# Mutating a minibinder against a bacterial sulfotransferase

The target is a sulfotransferase from Gammaproteobacteria. The binding site spans several helices and loops, mixing greasy side chains with polar ones and exposed backbone.

Target sequence: MLINFRFLIIGAGRGGTSLIAALLDSHPRLTVAFERFAKEYLMGQALSGQETLRFDVRADAFYQACIIEAGKYPEHFWGNKITTEQLHGLEQHNHVFPDQPVEVMEVFFNQVLAQQKLVFILRDGRTCVRSKMARTGQTLEIACERWLYSVRIYEFLSRHPRAICIRYESLLTDPVETLGSVCEFLGIRYDQAMLEGTQHSRMNPDYRYPGFDTSKLSLSEIPEGCERRLEKALRDCGYLYP

The starting binder, 65 residues long: DNKETWDRALEYYAEQFPDFLSPETREEVQKLLGALEDFPKLSEEELEKLFKKLQRIFFKDFDSE

The two are predicted to dock like this:
């Protein structure tokens, strides 16, 4: 029996994960879920008892729920989208059970998701943090720490044989080429219907846009202190020159 | 023991509440920490419920796309 859970989209909150998910979900051969089972299982909200704080319990519950859900769409490749903030819920294991440590990224991506392709989207931390602070009121420090965690995931996945890493900036400026690369990676033909996904009904109405809004790439009005806090990671990711 | 495990789980989020949280979020967290003042008297079920509330507060709205 083919496993119809084919891929997972990953990125920071406010890092373009909803946009890429909406574009791919608009493909006639794809169905893409938006953060399905992330709060329930990666963060443990639907689980009970202290065993649910364990990495293996959370990760297995998430995986099995995705497998079951994907089976409801037998004529489509099924994918899911999560944020690195939700993925961070698996890191709690090492704090709660320090005598039983887990290499979260290694086990999650290489063992739990051994059969899934991984699509990572990276956004310039300066614009990502600006969006986080404006959207949710989180502080500069929290927004920066959350983006920095996404960079750790990016660094792990950038060398991973079952991962493709794309740039939010490239998706906005060169959407056909960027989506073409993702489709080739997923083993499906490009379909121009995906370009209608910028106004997808599953996207938050506040950022639906006819076409690709490149104004979001502007480095004007970046939060004070943001670039200094993120400087090393921005350089390492190619957003700042040495 | 069961209470030590829940103590570590609560501590995990308590350590992630720096002074930079919004006043609204900080006030909400302080109410929950007040409930934890009776930690020795709380059942495992009550501790789990408080933990889940703290987790939701800490991550509220960060995933709203």

Every structure and binding change here is a model's prediction, not an observation. Each candidate mutates the incumbent, the best binder so far, and is compared with it.

## Methionine at 9, asparagine at 63

What comes of methionine in place of Ala9 and asparagine in place of Asp63? Ala9 rests against the target's Leu53, while Asp63 has no steady partner.

Predicted affinity falls sharply, and no reliable pose emerges. Methionine may be too bulky for alanine's spot.

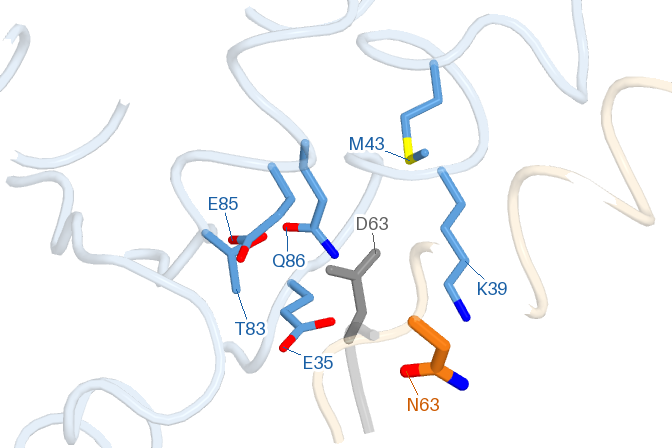
Asparagine in place of Asp63 near the target's Glu35, Lys39 and Gln86, with the old side chain gray, the new orange and target residues blue. These views use one predicted model apiece and draw its polar contacts as dashes; the discussion ignores those that don't recur across predictions.

## Threonine at 12, glutamate at 58

How about threonine in place of Tyr12 and glutamate in place of Phe58? Tyr12 hydrogen-bonds to the target's His88 and lies against Gln92 and His95; Phe58's backbone bonds to Arg146.

The candidate ranks lower. Its pose shifts, Thr12 only grazes the target, and Glu58 finds no lasting contact. Threonine is probably too short to replace the ring.

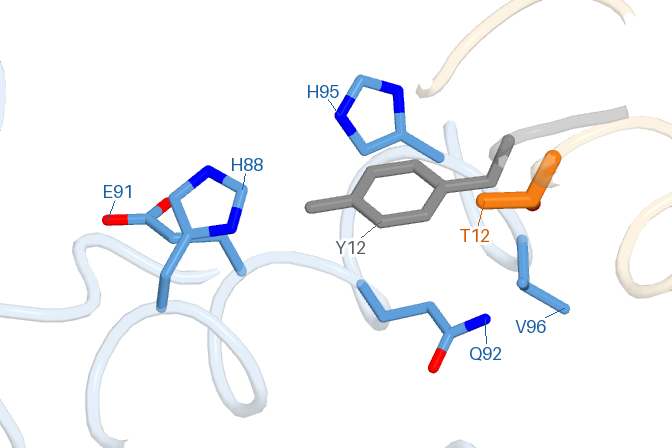
Threonine in place of Tyr12, by the target's His88, Gln92 and His95.

## Tryptophan at 20, proline at 58

What follows from tryptophan in place of Phe20, which brushes the target's Thr139, and proline in place of Phe58, whose backbone bonds to Arg146?

The modelled interaction gets weaker, with no dependable pose. Proline may distort the binder's third helix.

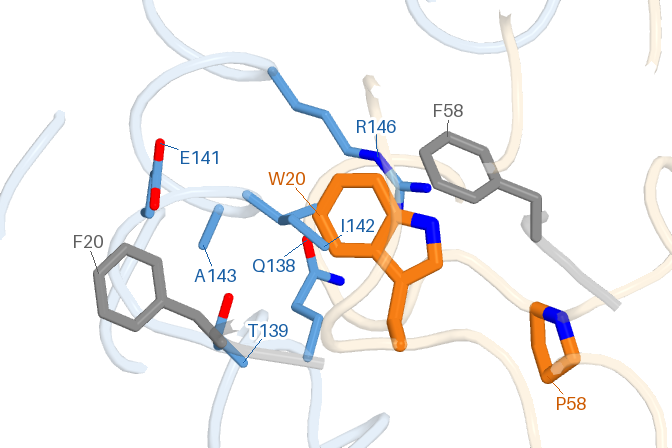
Tryptophan at 20 and proline at 58, laid onto the earlier pose near the target's Thr139, Ile142 and Arg146.

## Threonine at 20, leucine at 65

What about threonine in place of Phe20 and leucine in place of Glu65? Phe20 skims the target's Thr139; Glu65 touches Ser18 and Tyr207, and its backbone bonds to Arg14.

Predicted affinity holds level, so the incumbent stays. Thr20 meets the target's Thr139 and Ile142, and Leu65 meets Phe34, perhaps offsetting the lost contacts.

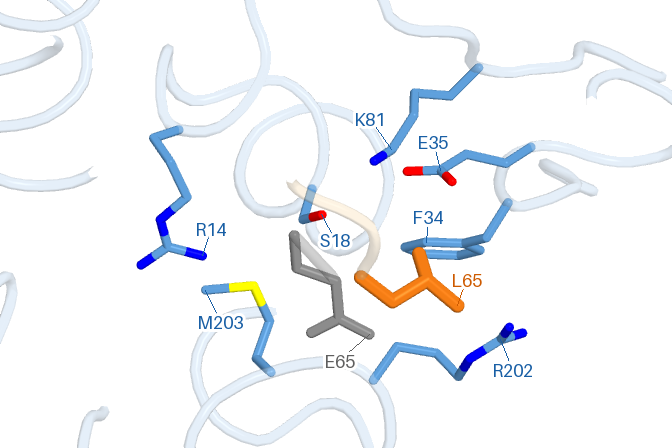
Leucine in place of Glu65, near the target's Arg14, Ser18 and Phe34.

## Serine at 15, histidine at 55

How does the binder take serine in place of Glu15 and histidine in place of Gln55? Glu15 grazes the target's His95, while Gln55 hydrogen-bonds to Gln45 and the backbone of Met43.

It scores far below the incumbent, without a trustworthy pose. A rigid ring may be unable to reproduce glutamine's bonds.

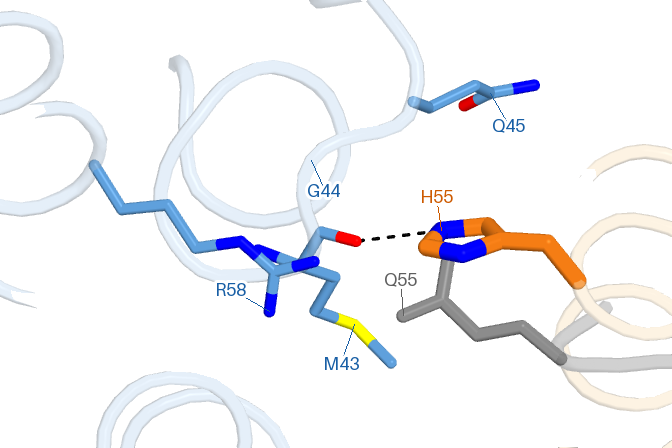
Histidine in place of Gln55, beside the target's Met43 and Gln45.

## Glutamate at 2, tyrosine at 51

What happens with glutamate in place of Asn2 and tyrosine in place of Phe51? Asn2 hydrogen-bonds to the target's Gln50, and Phe51 sits against Leu53 and Gln92.

Predicted affinity rises, and both mutations are carried forward. Glu2 touches Gln50 without that bond. Tyr51 keeps the ring's packing and adds hydrogen bonds to the target's Arg58 and Gln92, making its hydroxyl the likelier contributor.

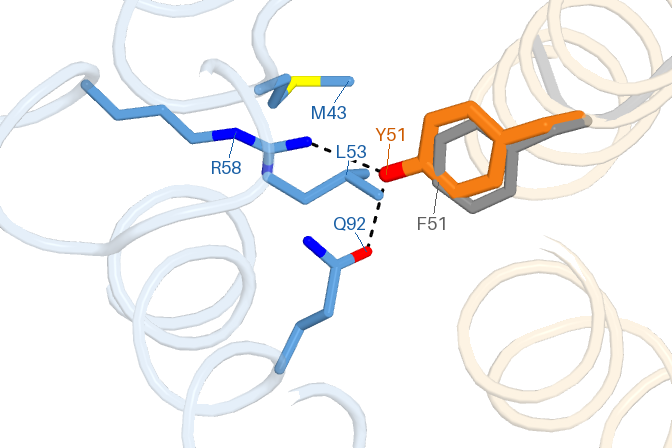
Tyrosine in place of Phe51, among the target's Leu53, Arg58 and Gln92.

## Arginine at 12, threonine at 13, leucine at 62

Where do arginine in place of Tyr12, threonine in place of Tyr13 and leucine in place of Phe62 lead? Tyr12 engages the target's His88, Gln92 and His95, Tyr13 brushes Gln92, and Phe62 leans on Arg146.

This candidate ranks lower. Arg12 holds only the target's His95, and Tyr51 loses Gln92, though Leu62 keeps Arg146 and reaches Glu85. The histidine patch may prefer a ring.

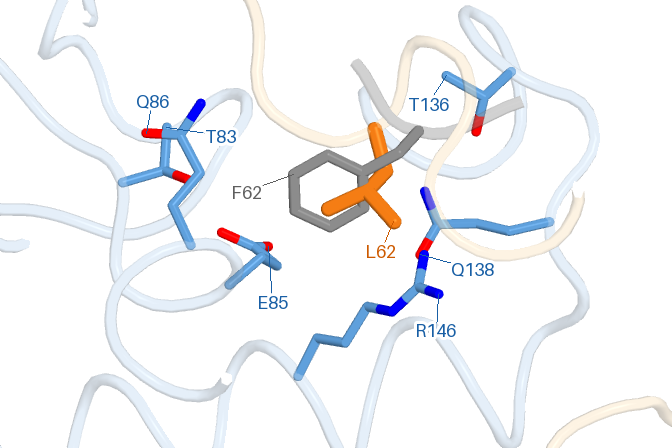
Leucine in place of Phe62, near the target's Glu85 and Arg146.

## Glycine at 63, leucine at 65

What of glycine in place of Asp63, which grazes the target's Thr136, and leucine in place of Glu65, now salt-bridged to Arg135?

The modelled interaction is essentially unchanged, and neither is kept. Gly63 has no steady partner, and Leu65 rests on the target's Arg14. The bridge seems dispensable.

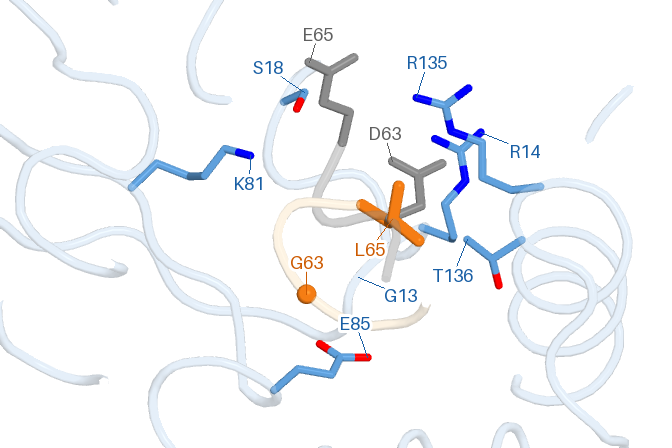
Glycine at 63 and leucine at 65, near the target's Arg14, Arg135 and Thr136.

## Proline at 51, tryptophan at 64, glutamine at 65

What results from proline in place of Tyr51, tryptophan in place of Ser64 and glutamine in place of Glu65? Tyr51 engages the target's Leu53, Arg58 and Gln92, Ser64 makes only glancing contacts, and Glu65 pairs with Arg135.

Predicted affinity falls steeply, leaving no credible pose. Proline is the main suspect, since it removes ring and hydroxyl and tends to break helices.

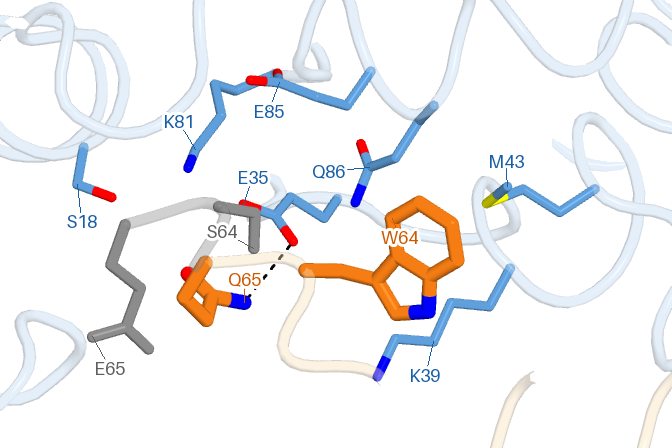
Tryptophan at 64 and glutamine at 65, near the target's Glu35, Lys81 and Glu85.

## Aspartate at 2, tyrosine at 20, proline at 51

And aspartate in place of Glu2, tyrosine in place of Phe20 and proline in place of Tyr51? Glu2 touches the target's Gln50, Phe20 skims Thr139, and Tyr51 bonds to Arg58 and Gln92.

The candidate ranks far lower, again with an uncertain pose. Pro51 is common to both drops, which strengthens the suspicion.

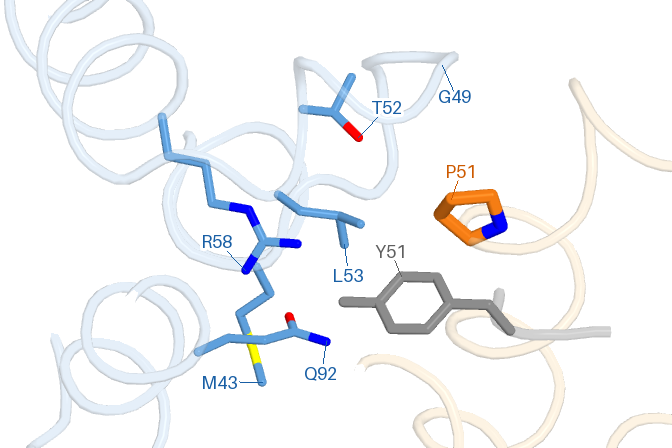
Proline in place of Tyr51, facing the target's Leu53, Arg58 and Gln92.

## Tryptophan at 12, isoleucine at 61

How do tryptophan in place of Tyr12 and isoleucine in place of Asp61 fare? Tyr12 bonds to the target's His88 and touches Gln92 and His95; Asp61's backbone bonds to Thr136.

The modelled interaction gets stronger, making this the incumbent. Trp12 spreads across the target's His88, Glu91, Gln92 and His95, while Ile61 hardly touches Thr136. The broader ring plausibly outweighs the lost hydrogen bonds, including the one from binder Gln55 to target Gln45.

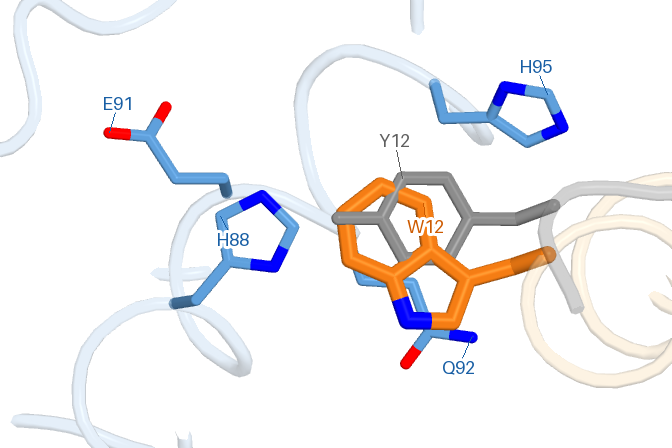
Tryptophan in place of Tyr12, against the target's His88, Glu91, Gln92 and His95.

## Serine at 11, isoleucine at 55

What is the effect of serine in place of Glu11, bonded to the target's His95, and isoleucine in place of Gln55, bonded to the Met43 backbone?

This pair scores below the incumbent. Ser11 keeps its bond, but Ile55 only leans on the target's Gln45. Lacking a polar group, it cannot bond to Met43, which probably explains the drop.

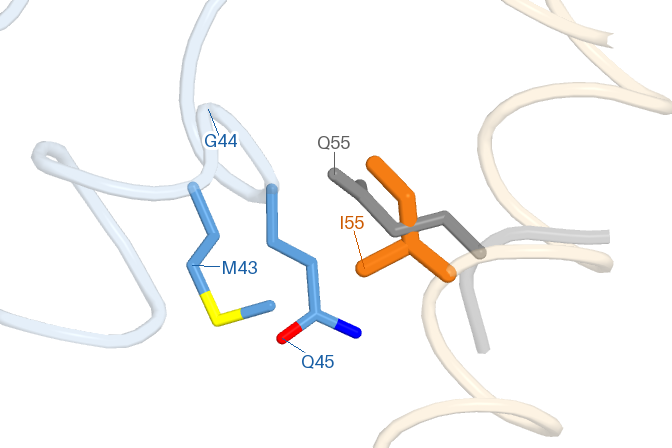
Isoleucine in place of Gln55, beside the target's Met43 and Gln45.

## Tyrosine at 16, isoleucine at 59

What changes with tyrosine in place of Gln16 and isoleucine in place of Phe59? Gln16 brushes the target's His88, Ile142 and Arg146; Phe59 covers Lys39, Met43 and Gln45.

The candidate ranks about level and is set aside. Tyr16 settles against the target's Ile142, and Ile59 keeps phenylalanine's partners, suggesting that position needs no ring.

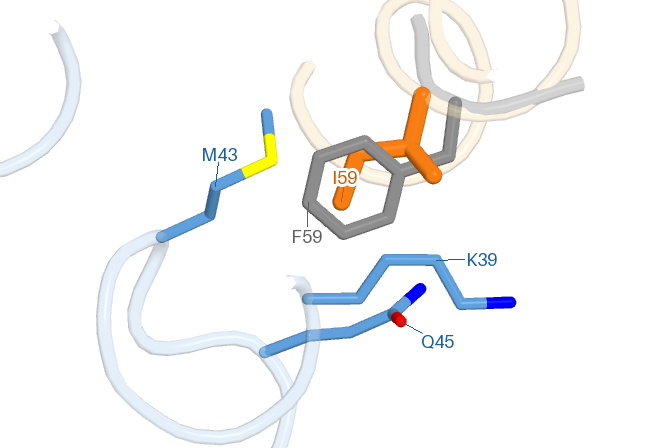
Isoleucine in place of Phe59, by the target's Lys39, Met43 and Gln45.

## Valine at 2, tryptophan at 48

How about valine in place of Glu2, which contacts the target's Gln50, and tryptophan in place of Glu48, which hydrogen-bonds to the Gly49 backbone?

Predicted affinity falls a long way. Val2 scarcely reaches Gln50, and Trp48 lies along the target's Leu47, Ser48 and Gly49 without the bond. Its bulk may pry the interface apart, since binder Trp6 loses target Leu53 and Tyr51 loses Arg58.

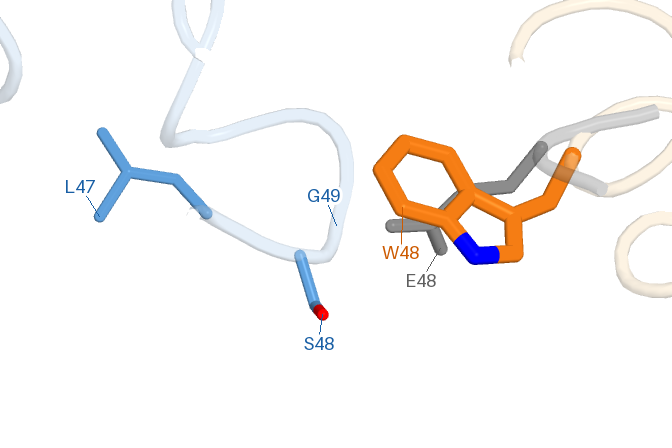
Tryptophan in place of Glu48, along the target's Leu47, Ser48 and Gly49.

## Glutamate at 5, isoleucine at 59, glycine at 64

What comes of glutamate in place of Thr5, isoleucine in place of Phe59 and glycine in place of Ser64? Thr5 touches the target's Gln50, Val96 and Phe97, Phe59 covers Lys39, Met43 and Gln45, and Ser64 grazes Arg14.

The trio scores above the incumbent and replaces it. Glu5 keeps threonine's partners and adds a hydrogen bond to Gln50, Ile59 preserves its packing, and Gly64 stays peripheral. The new bond may help, though no mutation is isolated.

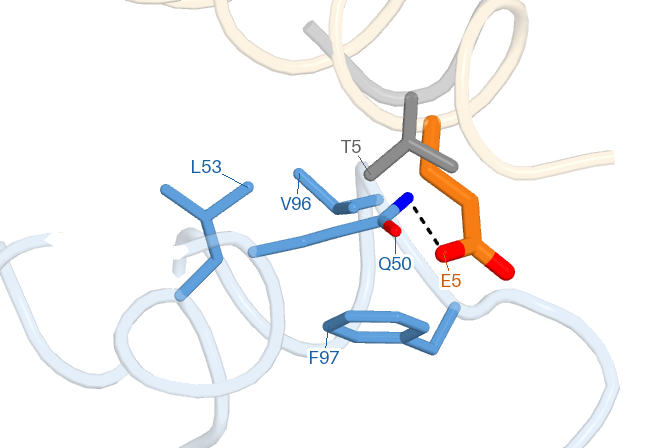
Glutamate in place of Thr5, near the target's Gln50, Val96 and Phe97.

## Arginine at 49, glycine at 63

What about arginine in place of Lys49, which has no steady partner, and glycine in place of Asp63, now salt-bridged to the target's Lys39?

Predicted affinity barely moves, so the incumbent stands. Arg49 also finds no partner, and Gly63's backbone bonds to the target's Gln86, perhaps compensating for the bridge.

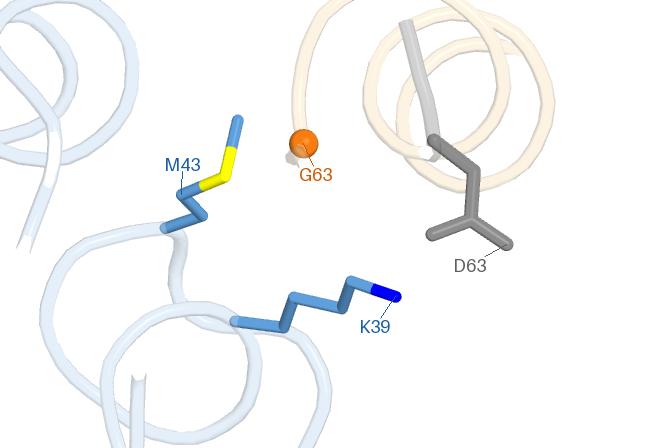
Glycine in place of Asp63 near the target's Lys39 and Met43, with the old binder laid onto the new pose.

## What the target wants

The best design carries Glu2, Glu5, Trp12, Tyr51, Ile59, Ile61 and Gly64. It ranks far above the start, with a confidently predicted interface.

Its sequence: DEKEEWDRALEWYAEQFPDFLSPETREEVQKLLGALEDFPKLSEEELEKLYKKLQRIFIKIFDGE

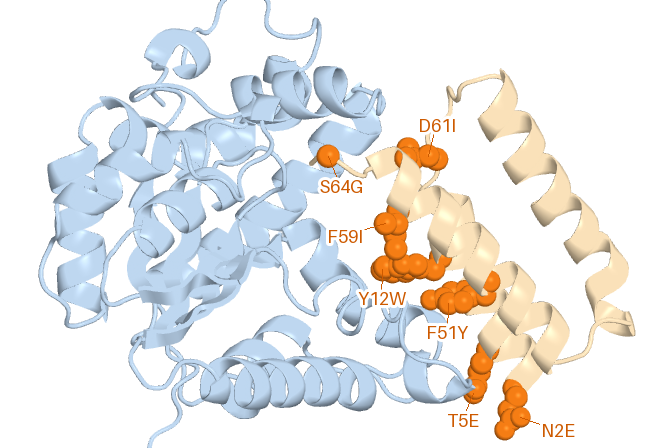
The final complex, with the target pale blue, the binder pale orange and side chains that differ from the start as orange spheres.

Since mutations came in groups, each position's lesson is an inference. On the binder's first helix, the predictions favor a broad aromatic at 12 against the target's His88 and His95, a small residue at 9 beside Leu53, and glutamate at 5 reaching Gln50.

On the third helix, they favor tyrosine at 51 for the target's Leu53, Arg58 and Gln92, glutamate at 48 and glutamine at 55 for exposed target backbone, and a hydrophobic residue at 59 over Met43. The charges at binder positions 63 and 65 appear optional. The predictions argue against proline in that helix, losing the ring at 12, and trading the polar side chains at 48 and 55 for bulky or greasy ones.